# Side-chain swaps in an antibody against a cyanobacterial NfeD-like domain

The starting design is an antibody Fv with no well-defined predicted position on its target, a cyanobacterial NfeD-like C-terminal domain-containing protein. All structures and changes in binding described here are computed, not measured.

Target: MFIFQNPSDRRAIVEETIRPNHSGRVRFQGSWWFARCMADITIEPGEEVCVVGHQGITLLVEPSLVLTSGKN

Starting design: VH: QVQLVQSGAEVKKPGSSVKVSCKASGYNFKYNLTHWVRQAPGQGLEWIGWILLLFDKTEYNEKFKGKATITADESTNTAYMELSSLRSEDTAVYYCARGEGPEYIDYWGQGTLVTVSS VL: DIQMTQSPSTLSASVGDRVTITCRSSQSLLDDNGNNQLEWYQQKPGKAPKLLIYKASTLQSGVPARFSGSGSGTEFTLTISSLQPDDFATYYCFQDLDYPFTFGQGTKVEVK

The two are predicted to dock like this:
């Protein structure tokens, strides 16, 4: 079960590149964390991601706002 | 300002238990590891384990499993370490310390001397 | 377990000396991102340890510039470029790459 339901509480900023099958780093809730992305994509430093879960103490993230872009 | 303030020194008899407290302030206690480290008199440092409230997770050095129990209380921003079945070799200064997120220890409590004597 | 071995165990020095302490690990301390998970701590009698260097070479805020760290993989060095009276202490290296996390045995820097 994911522990945050408010999207703003799940917000993190990438600090070290997240590559497919590799951990990167994010700033989350005032501290840095190891983070992995489930999708086969690379996320660069400065990009916003959403925390969607964890494995141990590594965060699982996905890109923020990508799904809301474009139509208007 | 990051601060960790520990409970006072304890003198205990063999076979008893002790619970050391560590009150955190100046940072988000839930989102940072709290480590415990010991130092026997005249000896080096040994890592005991950590707790992370965000995921209700603890990690222990195998050497201290069954000896040490690490807990925390989010409402008081306080970590605890209980030592059971005390022996004279458990005499040491016990430190709590903050991890920078999941990594290196950057701030330390002042230490709590636990003396176990017959 | 990753074993951490410091040398020397004790070092006698005078104010103004260049001091070098080495730390060797039984395994590489490089993580998947190319960071060395090695720290240096200073401890004075009766006091808690104080962080000097993290990730092998990054100076902690508020630590004097005469302290520096170098090395990678399995061999690391703490250097004090010009020893000051405040620097007589015991120094520990620490690895936080893999459980259990382990300290070196310490190096006591004392007055010659």
């Amino acid at each position: 079960m994911f522990i945050f339901q408010n999207p703003s509480d799940r917000r993190a900023i990438v600090e070290e590149t997240i590559r497919p099958n590799h951990s990167g780093r994010v700033r989350f809730q005032g501290s840095w964390w190891f983070a992995r992305c489930m999708a086969d994509i690379t996320i660069e430093p400065g990009e916003e991601v959403c925390v969607v879960g964890h494995q141990g103490i590594t965060l699982l993230v996905e890109p923020s706002l990508v799904l809301t872009s474009g139509k208007n | 300002q990051v601060q960790l303030v520990q409970s006072g020194a304890e003198v205990k008899k063999p076979g008893s238990s002790v619970k050391v407290s560590c009150k955190a302030s100046g940072y988000n206690f839930k989102y940072n590891l709290t480590h415990w480290v010991r130092q026997a008199p005249g000896q080096g440092l040994e890592w005991i384990g950590w707790i992370l409230l965000l995921f209700d997770k603890t990690e222990y050095n195998e050497k201290f499993k069954g000896k040490a129990t690490i807990t925390a209380d989010e409402s008081t921003n306080t970590a605890y370490m209980e030592l059971s079945s005390l022996r004279s070799e458990d005499t040491a200064v016990y430190y709590c310390a903050r991890g920078e997120g999941p990594e290196y220890i950057d701030y330390w409590g002042q230490g709590t001397l636990v003396t176990v004597s017959s | 377990d990753i074993q951490m071995t410091q040398s020397p165990s004790t070092l006698s020095a005078s104010v103004g000396d260049r001091v070098t302490i080495t730390c060797r690990s039984s395994q590489s301390l490089l993580d998947d991102n190319g960071n060395n998970q090695l720290e240096w701590y200073q401890q004075k009698p009766g006091k808690a340890p104080k962080l000097l260097i993290y990730k092998a070479s990054t100076l902690q805020s508020g630590v004097p510039a005469r302290f520096s760290g170098s090395g990678s993989g399995t061999e690391f060095t703490l250097t004090i470029s010009s020893l000051q009276p405040d620097d007589f202490a015991t120094y520990y290296c620490f690895q936080d790459l893999d459980y259990p996390f382990t300290f070196g045995q310490g190096t006591k820097v004392e007055v010659k």

Residues are numbered sequentially along each chain, and those without a heavy-chain or light-chain label belong to the target. Each mutant is built on and compared with the reference, the best design so far.

## Heavy-chain Asn32 to His and Lys57 to Glu

Neither original residue, in CDR-H1 and CDR-H2 respectively, has a reliable placement. What happens when both change?

Result: The mutant is expected to be a stronger binder and becomes the reference. It adopts a defined pose, with heavy-chain His32 grazing target Ser31 and heavy-chain Glu57 lying against Gly56 and Ile57. Either swap could be responsible.

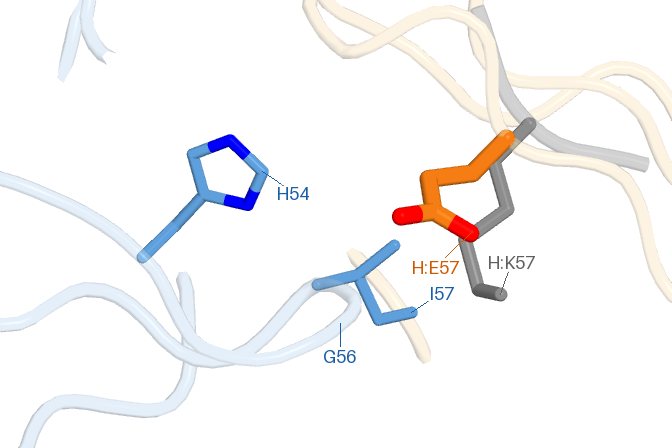
Heavy-chain Lys57 to Glu beside target His54, Gly56 and Ile57, with the old side chain gray, the new orange and target residues blue. Only one of the repeated predictions is pictured each time, with dashes for its possible hydrogen bonds; some don't hold up in repeat predictions, and the text doesn't count them.

## Heavy-chain Glu57 to Asp

This glutamate rests on target Gly56 and Ile57. Can a shorter acid replace it?

Result: A far weaker binder is expected, with no reliable pose. The charge is unchanged, so glutamate's extra reach probably matters.

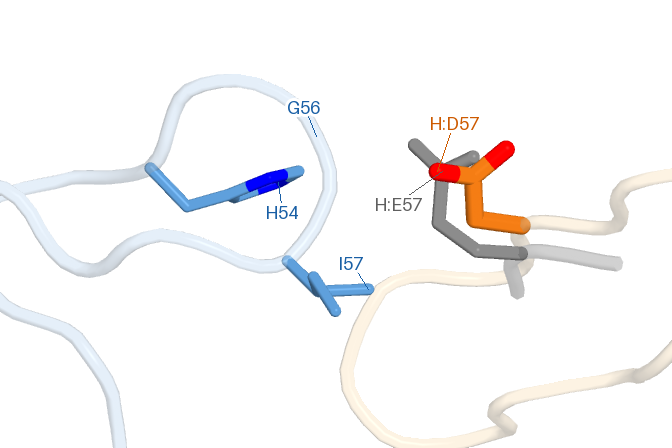
Heavy-chain Glu57 to Asp beside target His54, Gly56 and Ile57.

## Heavy-chain Leu52 to Phe; light-chain Asp32 to Asn and Lys55 to Tyr

Heavy-chain Leu52 contacts target Trp33 and Ile57. Light-chain Asp32 brushes His22, while light-chain Lys55 pairs with Glu16 near the like-charged Arg25. How do these swaps fare?

Result: This mutant loses its defined pose and is expected to bind far more weakly. The bulkier phenylalanine may crowd the site, but no swap is isolated.

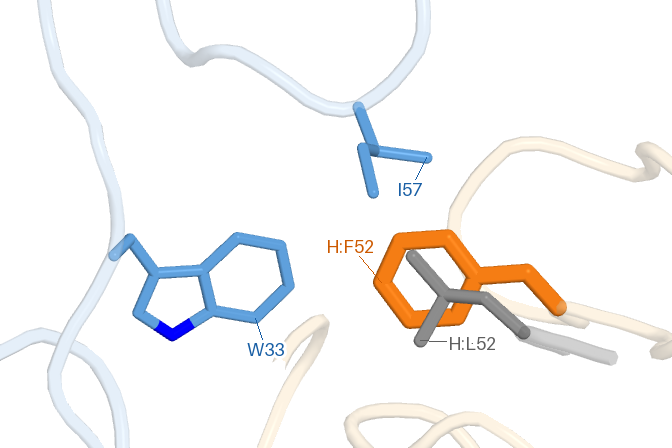
Heavy-chain Leu52 to Phe beside target Trp33 and Ile57.

## Heavy-chain Glu103 to Met

This CDR-H3 acid lies against target Trp32 and Phe34. What does methionine do there?

Result: It is expected to make a stronger binder, and is carried forward. Methionine keeps those contacts and adds Trp33. A flexible, nonpolar chain likely suits these aromatic rings better than a charge does.

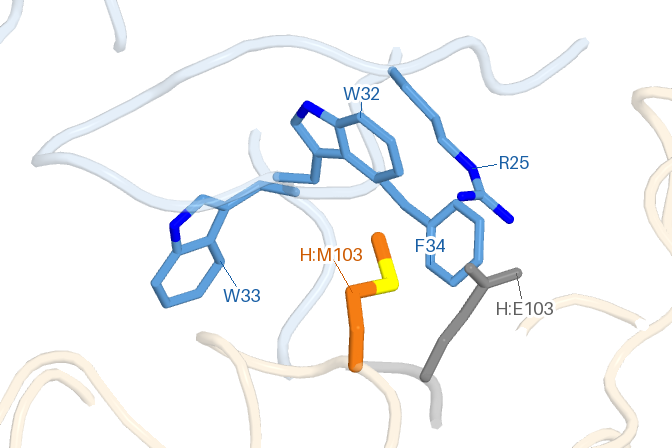
Heavy-chain Glu103 to Met beside target Arg25, Trp32, Trp33 and Phe34.

## Heavy-chain Glu100 to Lys; light-chain Asp31 to Asn

Heavy-chain Glu100 forms a salt bridge with target Arg27 and touches Ser31; light-chain Asp31 bridges to Arg25. What follows from replacing both acids?

Result: Expected binding is far weaker. Both bridges vanish: the lysine only skims Ser31 and Trp32, and the asparagine Phe34. Heavy-chain Glu57 also leaves Ile57. The target's arginines probably favor negative partners, though the swaps cannot be separated.

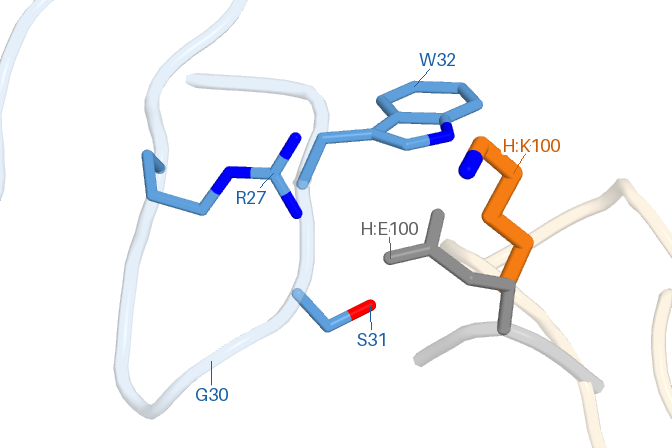
Heavy-chain Glu100 to Lys beside target Arg27, Gly30, Ser31 and Trp32.

## Light-chain Gln37 to Tyr and Lys55 to Val

The glutamine, in CDR-L1, grazes target Arg25 and Phe34. The lysine, in CDR-L2, bridges to Glu16 close to Arg25. Do these swaps help or hurt?

Result: The pair is expected to give a stronger binder, the new reference. Tyrosine settles against Phe34, while valine makes no lasting contact. Aromatic packing, relief of repulsion from Arg25, or both may outweigh the lost bridge.

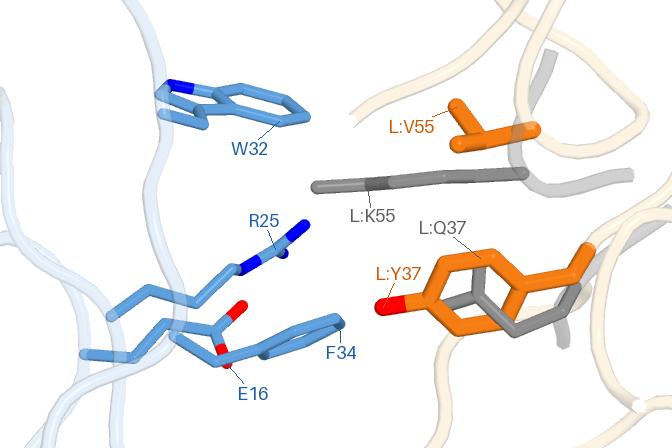
Light-chain Gln37 to Tyr and Lys55 to Val beside target Glu16, Arg25, Trp32 and Phe34.

## Heavy-chain Gly101 to Pro and Pro102 to Met

In CDR-H3, the glycine backbone hydrogen-bonds to target Ser31, and the proline contacts Trp32 and Trp33. What does reworking this stretch do?

Result: Expected binding is about the same, so the reference stays. The new proline meets Ser31 and Trp33. The methionine contacts Arg25, Trp32, Trp33 and Phe34 and forms a backbone hydrogen bond with Trp32. However, heavy-chain Met103 loses both tryptophans, so gains and losses may cancel.

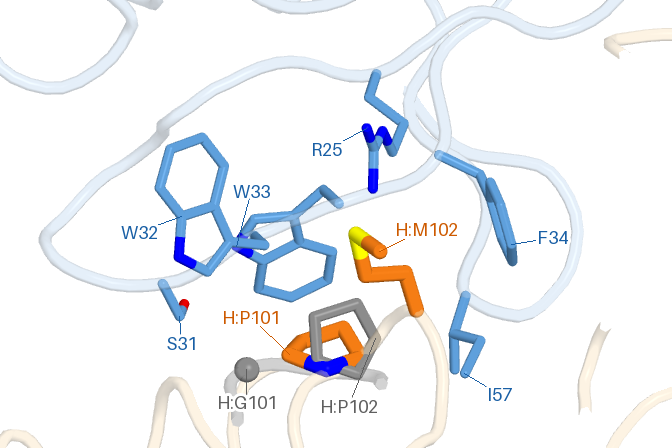
Heavy-chain Gly101 to Pro and Pro102 to Met beside target Arg25, Ser31, Trp32, Trp33, Phe34 and Ile57, with the old binder laid onto the new pose.

## Heavy-chain Leu54 to Met; light-chain Asn35 to Gly

The leucine sits against target Ile3, Phe4 and Trp33. The asparagine hydrogen-bonds to Glu16 and touches Arg25. How does this mutant compare?

Result: It is expected to be a weaker binder. Methionine trades Ile3 for Phe28, glycine holds no steady contact, and heavy-chain Phe55 slips off Trp33. The missing hydrogen bond or the rearranged packing could be the cost.

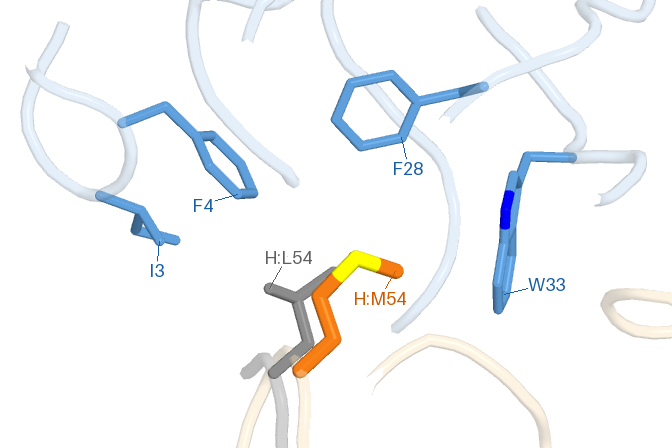
Heavy-chain Leu54 to Met beside target Ile3, Phe4, Phe28 and Trp33.

## Heavy-chain Lys30 to Leu and Pro102 to Val; light-chain Phe101 to Arg

Only the proline has steady contacts, with target Trp32 and Trp33. What do these swaps bring?

Result: A stronger binder is expected, and all three are kept. Valine contacts Trp33, Phe34 and Ile57 and hydrogen-bonds backbone to backbone with Trp32; the other new residues stay uninvolved. Unlike proline, valine has a backbone NH to offer the target strand. Yet methionine made that bond without a net gain, so the bond alone may not explain the result.

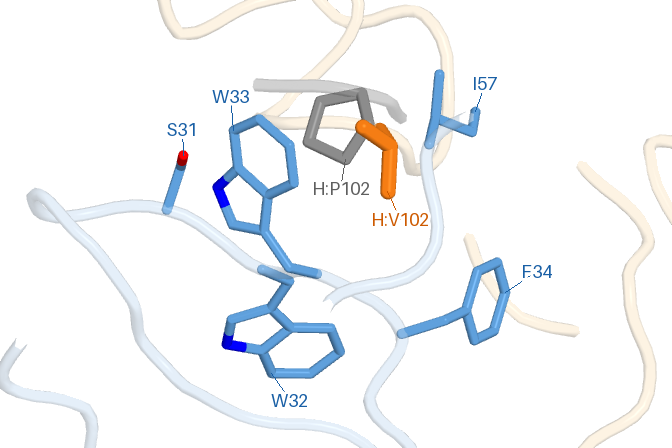
Heavy-chain Pro102 to Val beside target Ser31, Trp32, Trp33, Phe34 and Ile57.

## Heavy-chain His32 to Ser

This histidine only brushes target Ser31. Does a smaller residue matter?

Result: The mutant is expected to be a weaker binder. Serine has no steady contact, but so faint a loss hardly explains the outcome. Histidine may help shape CDR-H1.

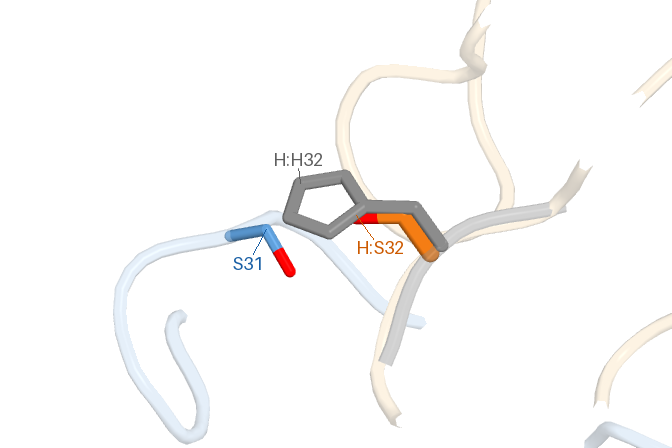
Heavy-chain His32 to Ser beside target Ser31.

## Heavy-chain Tyr31 to Asn and Leu54 to Gly

The tyrosine lies against target Phe4, Phe28, Gln29 and Trp33, and the leucine against Ile3, Phe4 and Trp33. What if both shrink?

Result: Binding is expected to be far weaker. Asparagine touches Ile3 and Trp33 and hydrogen-bonds to Gln29 and Ser31; glycine makes only a backbone bond with Phe2. These bonds apparently cannot replace the lost hydrophobic packing.

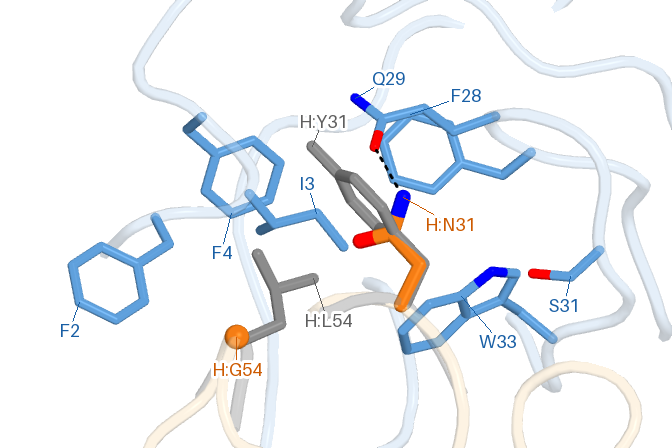
Heavy-chain Tyr31 to Asn and Leu54 to Gly beside target Phe2, Ile3, Phe4, Phe28, Gln29, Ser31 and Trp33.

## Heavy-chain Tyr31 to Asn

What happens when only the tyrosine, with its contacts to target Phe4, Phe28, Gln29 and Trp33, is replaced?

Result: A weaker binder is expected. Asparagine offers just a backbone hydrogen bond to Ser31, suggesting that the ring's packing matters. The drop is smaller than with both swaps, so heavy-chain Leu54 probably contributes too.

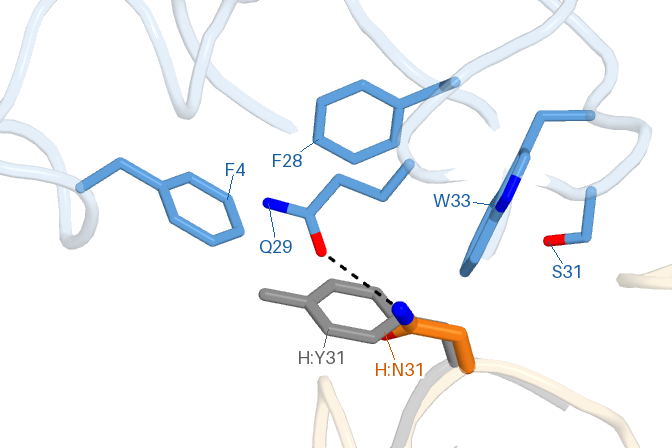
Heavy-chain Tyr31 to Asn beside target Phe4, Phe28, Gln29, Ser31 and Trp33.

## Heavy-chain Phe55 to Thr; light-chain Asp32 to Leu and Asn33 to Ala

The phenylalanine contacts target Trp33, His54, Ile57 and Leu59. The aspartate hydrogen-bonds to His22, and the asparagine to Arg19 and the Ser23 backbone. How does the combination fare?

Result: It is expected to be a far weaker binder. Threonine retains only His54, leucine has no steady partner, and alanine merely rests on Glu16. Lost packing and lost hydrogen bonds may both contribute.

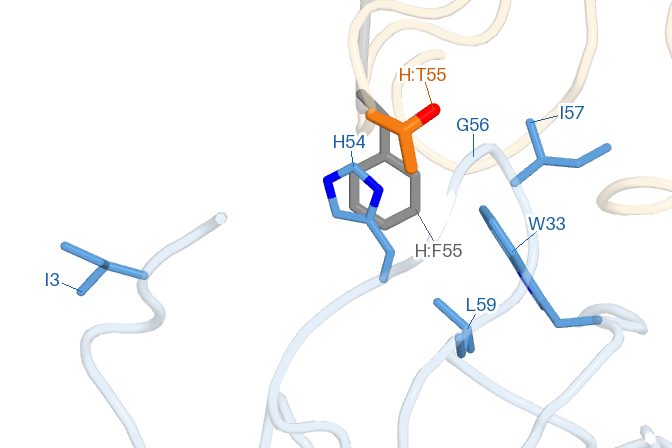
Heavy-chain Phe55 to Thr beside target Ile3, Trp33, His54, Gly56, Ile57 and Leu59.

## Heavy-chain Tyr31 to Thr, His32 to Leu and Gly101 to Val

The tyrosine covers target Phe4, Phe28, Gln29 and Trp33. The histidine grazes Ser31, and the glycine Ser31, Trp32 and Trp33. What do branched replacements do?

Result: Expected binding falls sharply. Threonine keeps only Trp33, leucine meets Ser31, and the new valine contacts Trp33 and Ile57. Heavy-chain Val102 loses its backbone bond with Trp32, so a displaced CDR-H3 may compound the missing ring.

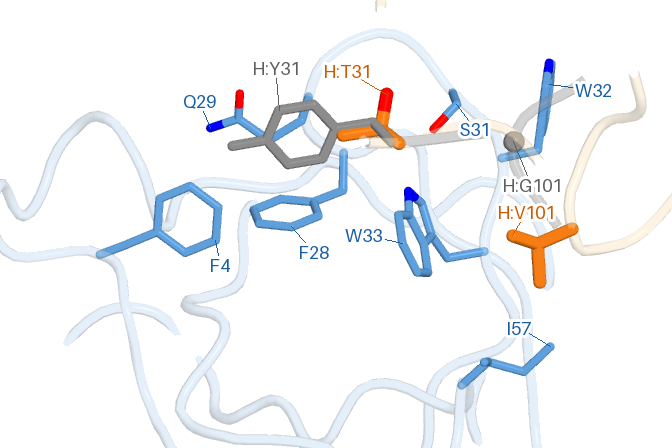
Heavy-chain Tyr31 to Thr and Gly101 to Val beside target Phe4, Phe28, Gln29, Ser31, Trp32, Trp33 and Ile57.

## Heavy-chain Tyr31 to Leu; light-chain Tyr37 to Gln

The heavy-chain tyrosine contacts target Phe4, Phe28, Gln29 and Trp33; the light-chain one contacts Phe34. Can these residues stand in?

Result: The mutant is expected to bind more weakly. Leucine keeps Gln29 and Trp33 and bonds through its backbone to Ser31, but misses Phe4 and Phe28. Glutamine lets go of Phe34. Either loss of aromatic contact could be responsible.

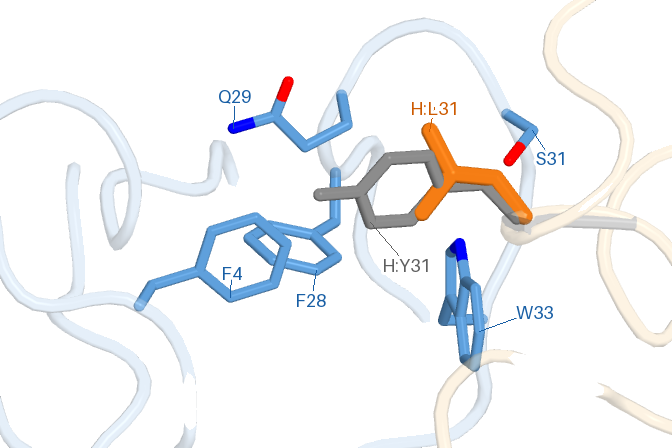
Heavy-chain Tyr31 to Leu beside target Phe4, Phe28, Gln29, Ser31 and Trp33.

## Heavy-chain Leu33 to Phe; light-chain Asp32 to Phe

The leucine skims target Ile57, and the aspartate hydrogen-bonds to His22. What do added rings do?

Result: A far weaker binder is expected. The heavy-chain ring meets Ile57 and the light-chain ring His22 and Ser23, but the hydrogen bond disappears. Heavy-chain Leu54 loses Ile3 and heavy-chain Met103 loses Phe34, suggesting that the bulk disturbs the fit.

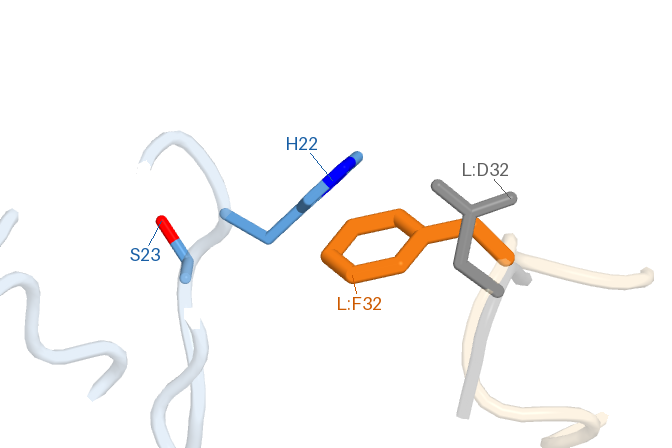
Light-chain Asp32 to Phe beside target His22 and Ser23.

## The final reference

The best design carries heavy-chain Leu30, His32, Glu57, Val102 and Met103, with light-chain Tyr37, Val55 and Arg101. It has a confidently predicted interface and is expected to be a far stronger binder than the start.

Final design: VH: QVQLVQSGAEVKKPGSSVKVSCKASGYNFLYHLTHWVRQAPGQGLEWIGWILLLFDETEYNEKFKGKATITADESTNTAYMELSSLRSEDTAVYYCARGEGVMYIDYWGQGTLVTVSS VL: DIQMTQSPSTLSASVGDRVTITCRSSQSLLDDNGNNYLEWYQQKPGKAPKLLIYVASTLQSGVPARFSGSGSGTEFTLTISSLQPDDFATYYCFQDLDYPRTFGQGTKVEVK

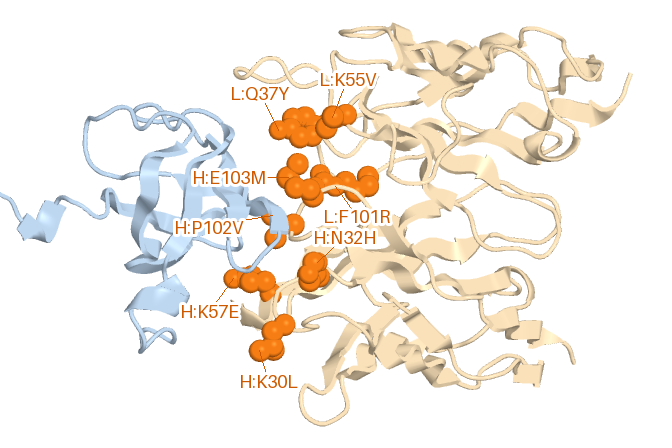
The final complex, with the target pale blue, the binder pale orange and side chains that differ from the start as orange spheres.

## What this target wants

The predictions favor hydrophobic cover around the target's Trp32, Trp33 and Phe34. Heavy-chain Tyr31 supplies a ring spanning Phe4, Phe28 and Trp33, while heavy-chain Leu52, Leu54 and Phe55 surround Trp33 and, with heavy-chain Trp50, reach Ile57. Heavy-chain Val102 pairs with the Trp32 backbone, and nonpolar heavy-chain Met103 and aromatic light-chain Tyr37 cover Phe34.

Around this core, they favor specific polar partners: heavy-chain Glu100 for Arg27, and light-chain Asp32, Asn33 and Asn35 for His22, Arg19 and Glu16 respectively. Support for these comes from combined swaps. Single swaps favor heavy-chain Glu57 over aspartate and heavy-chain His32 over serine.

The predictions argue against shrinking the hydrophobic anchors or placing an acid against the aromatic patch. More tentatively, they disfavor positive charge near the target's arginines and extra bulk at heavy-chain positions 33 and 52.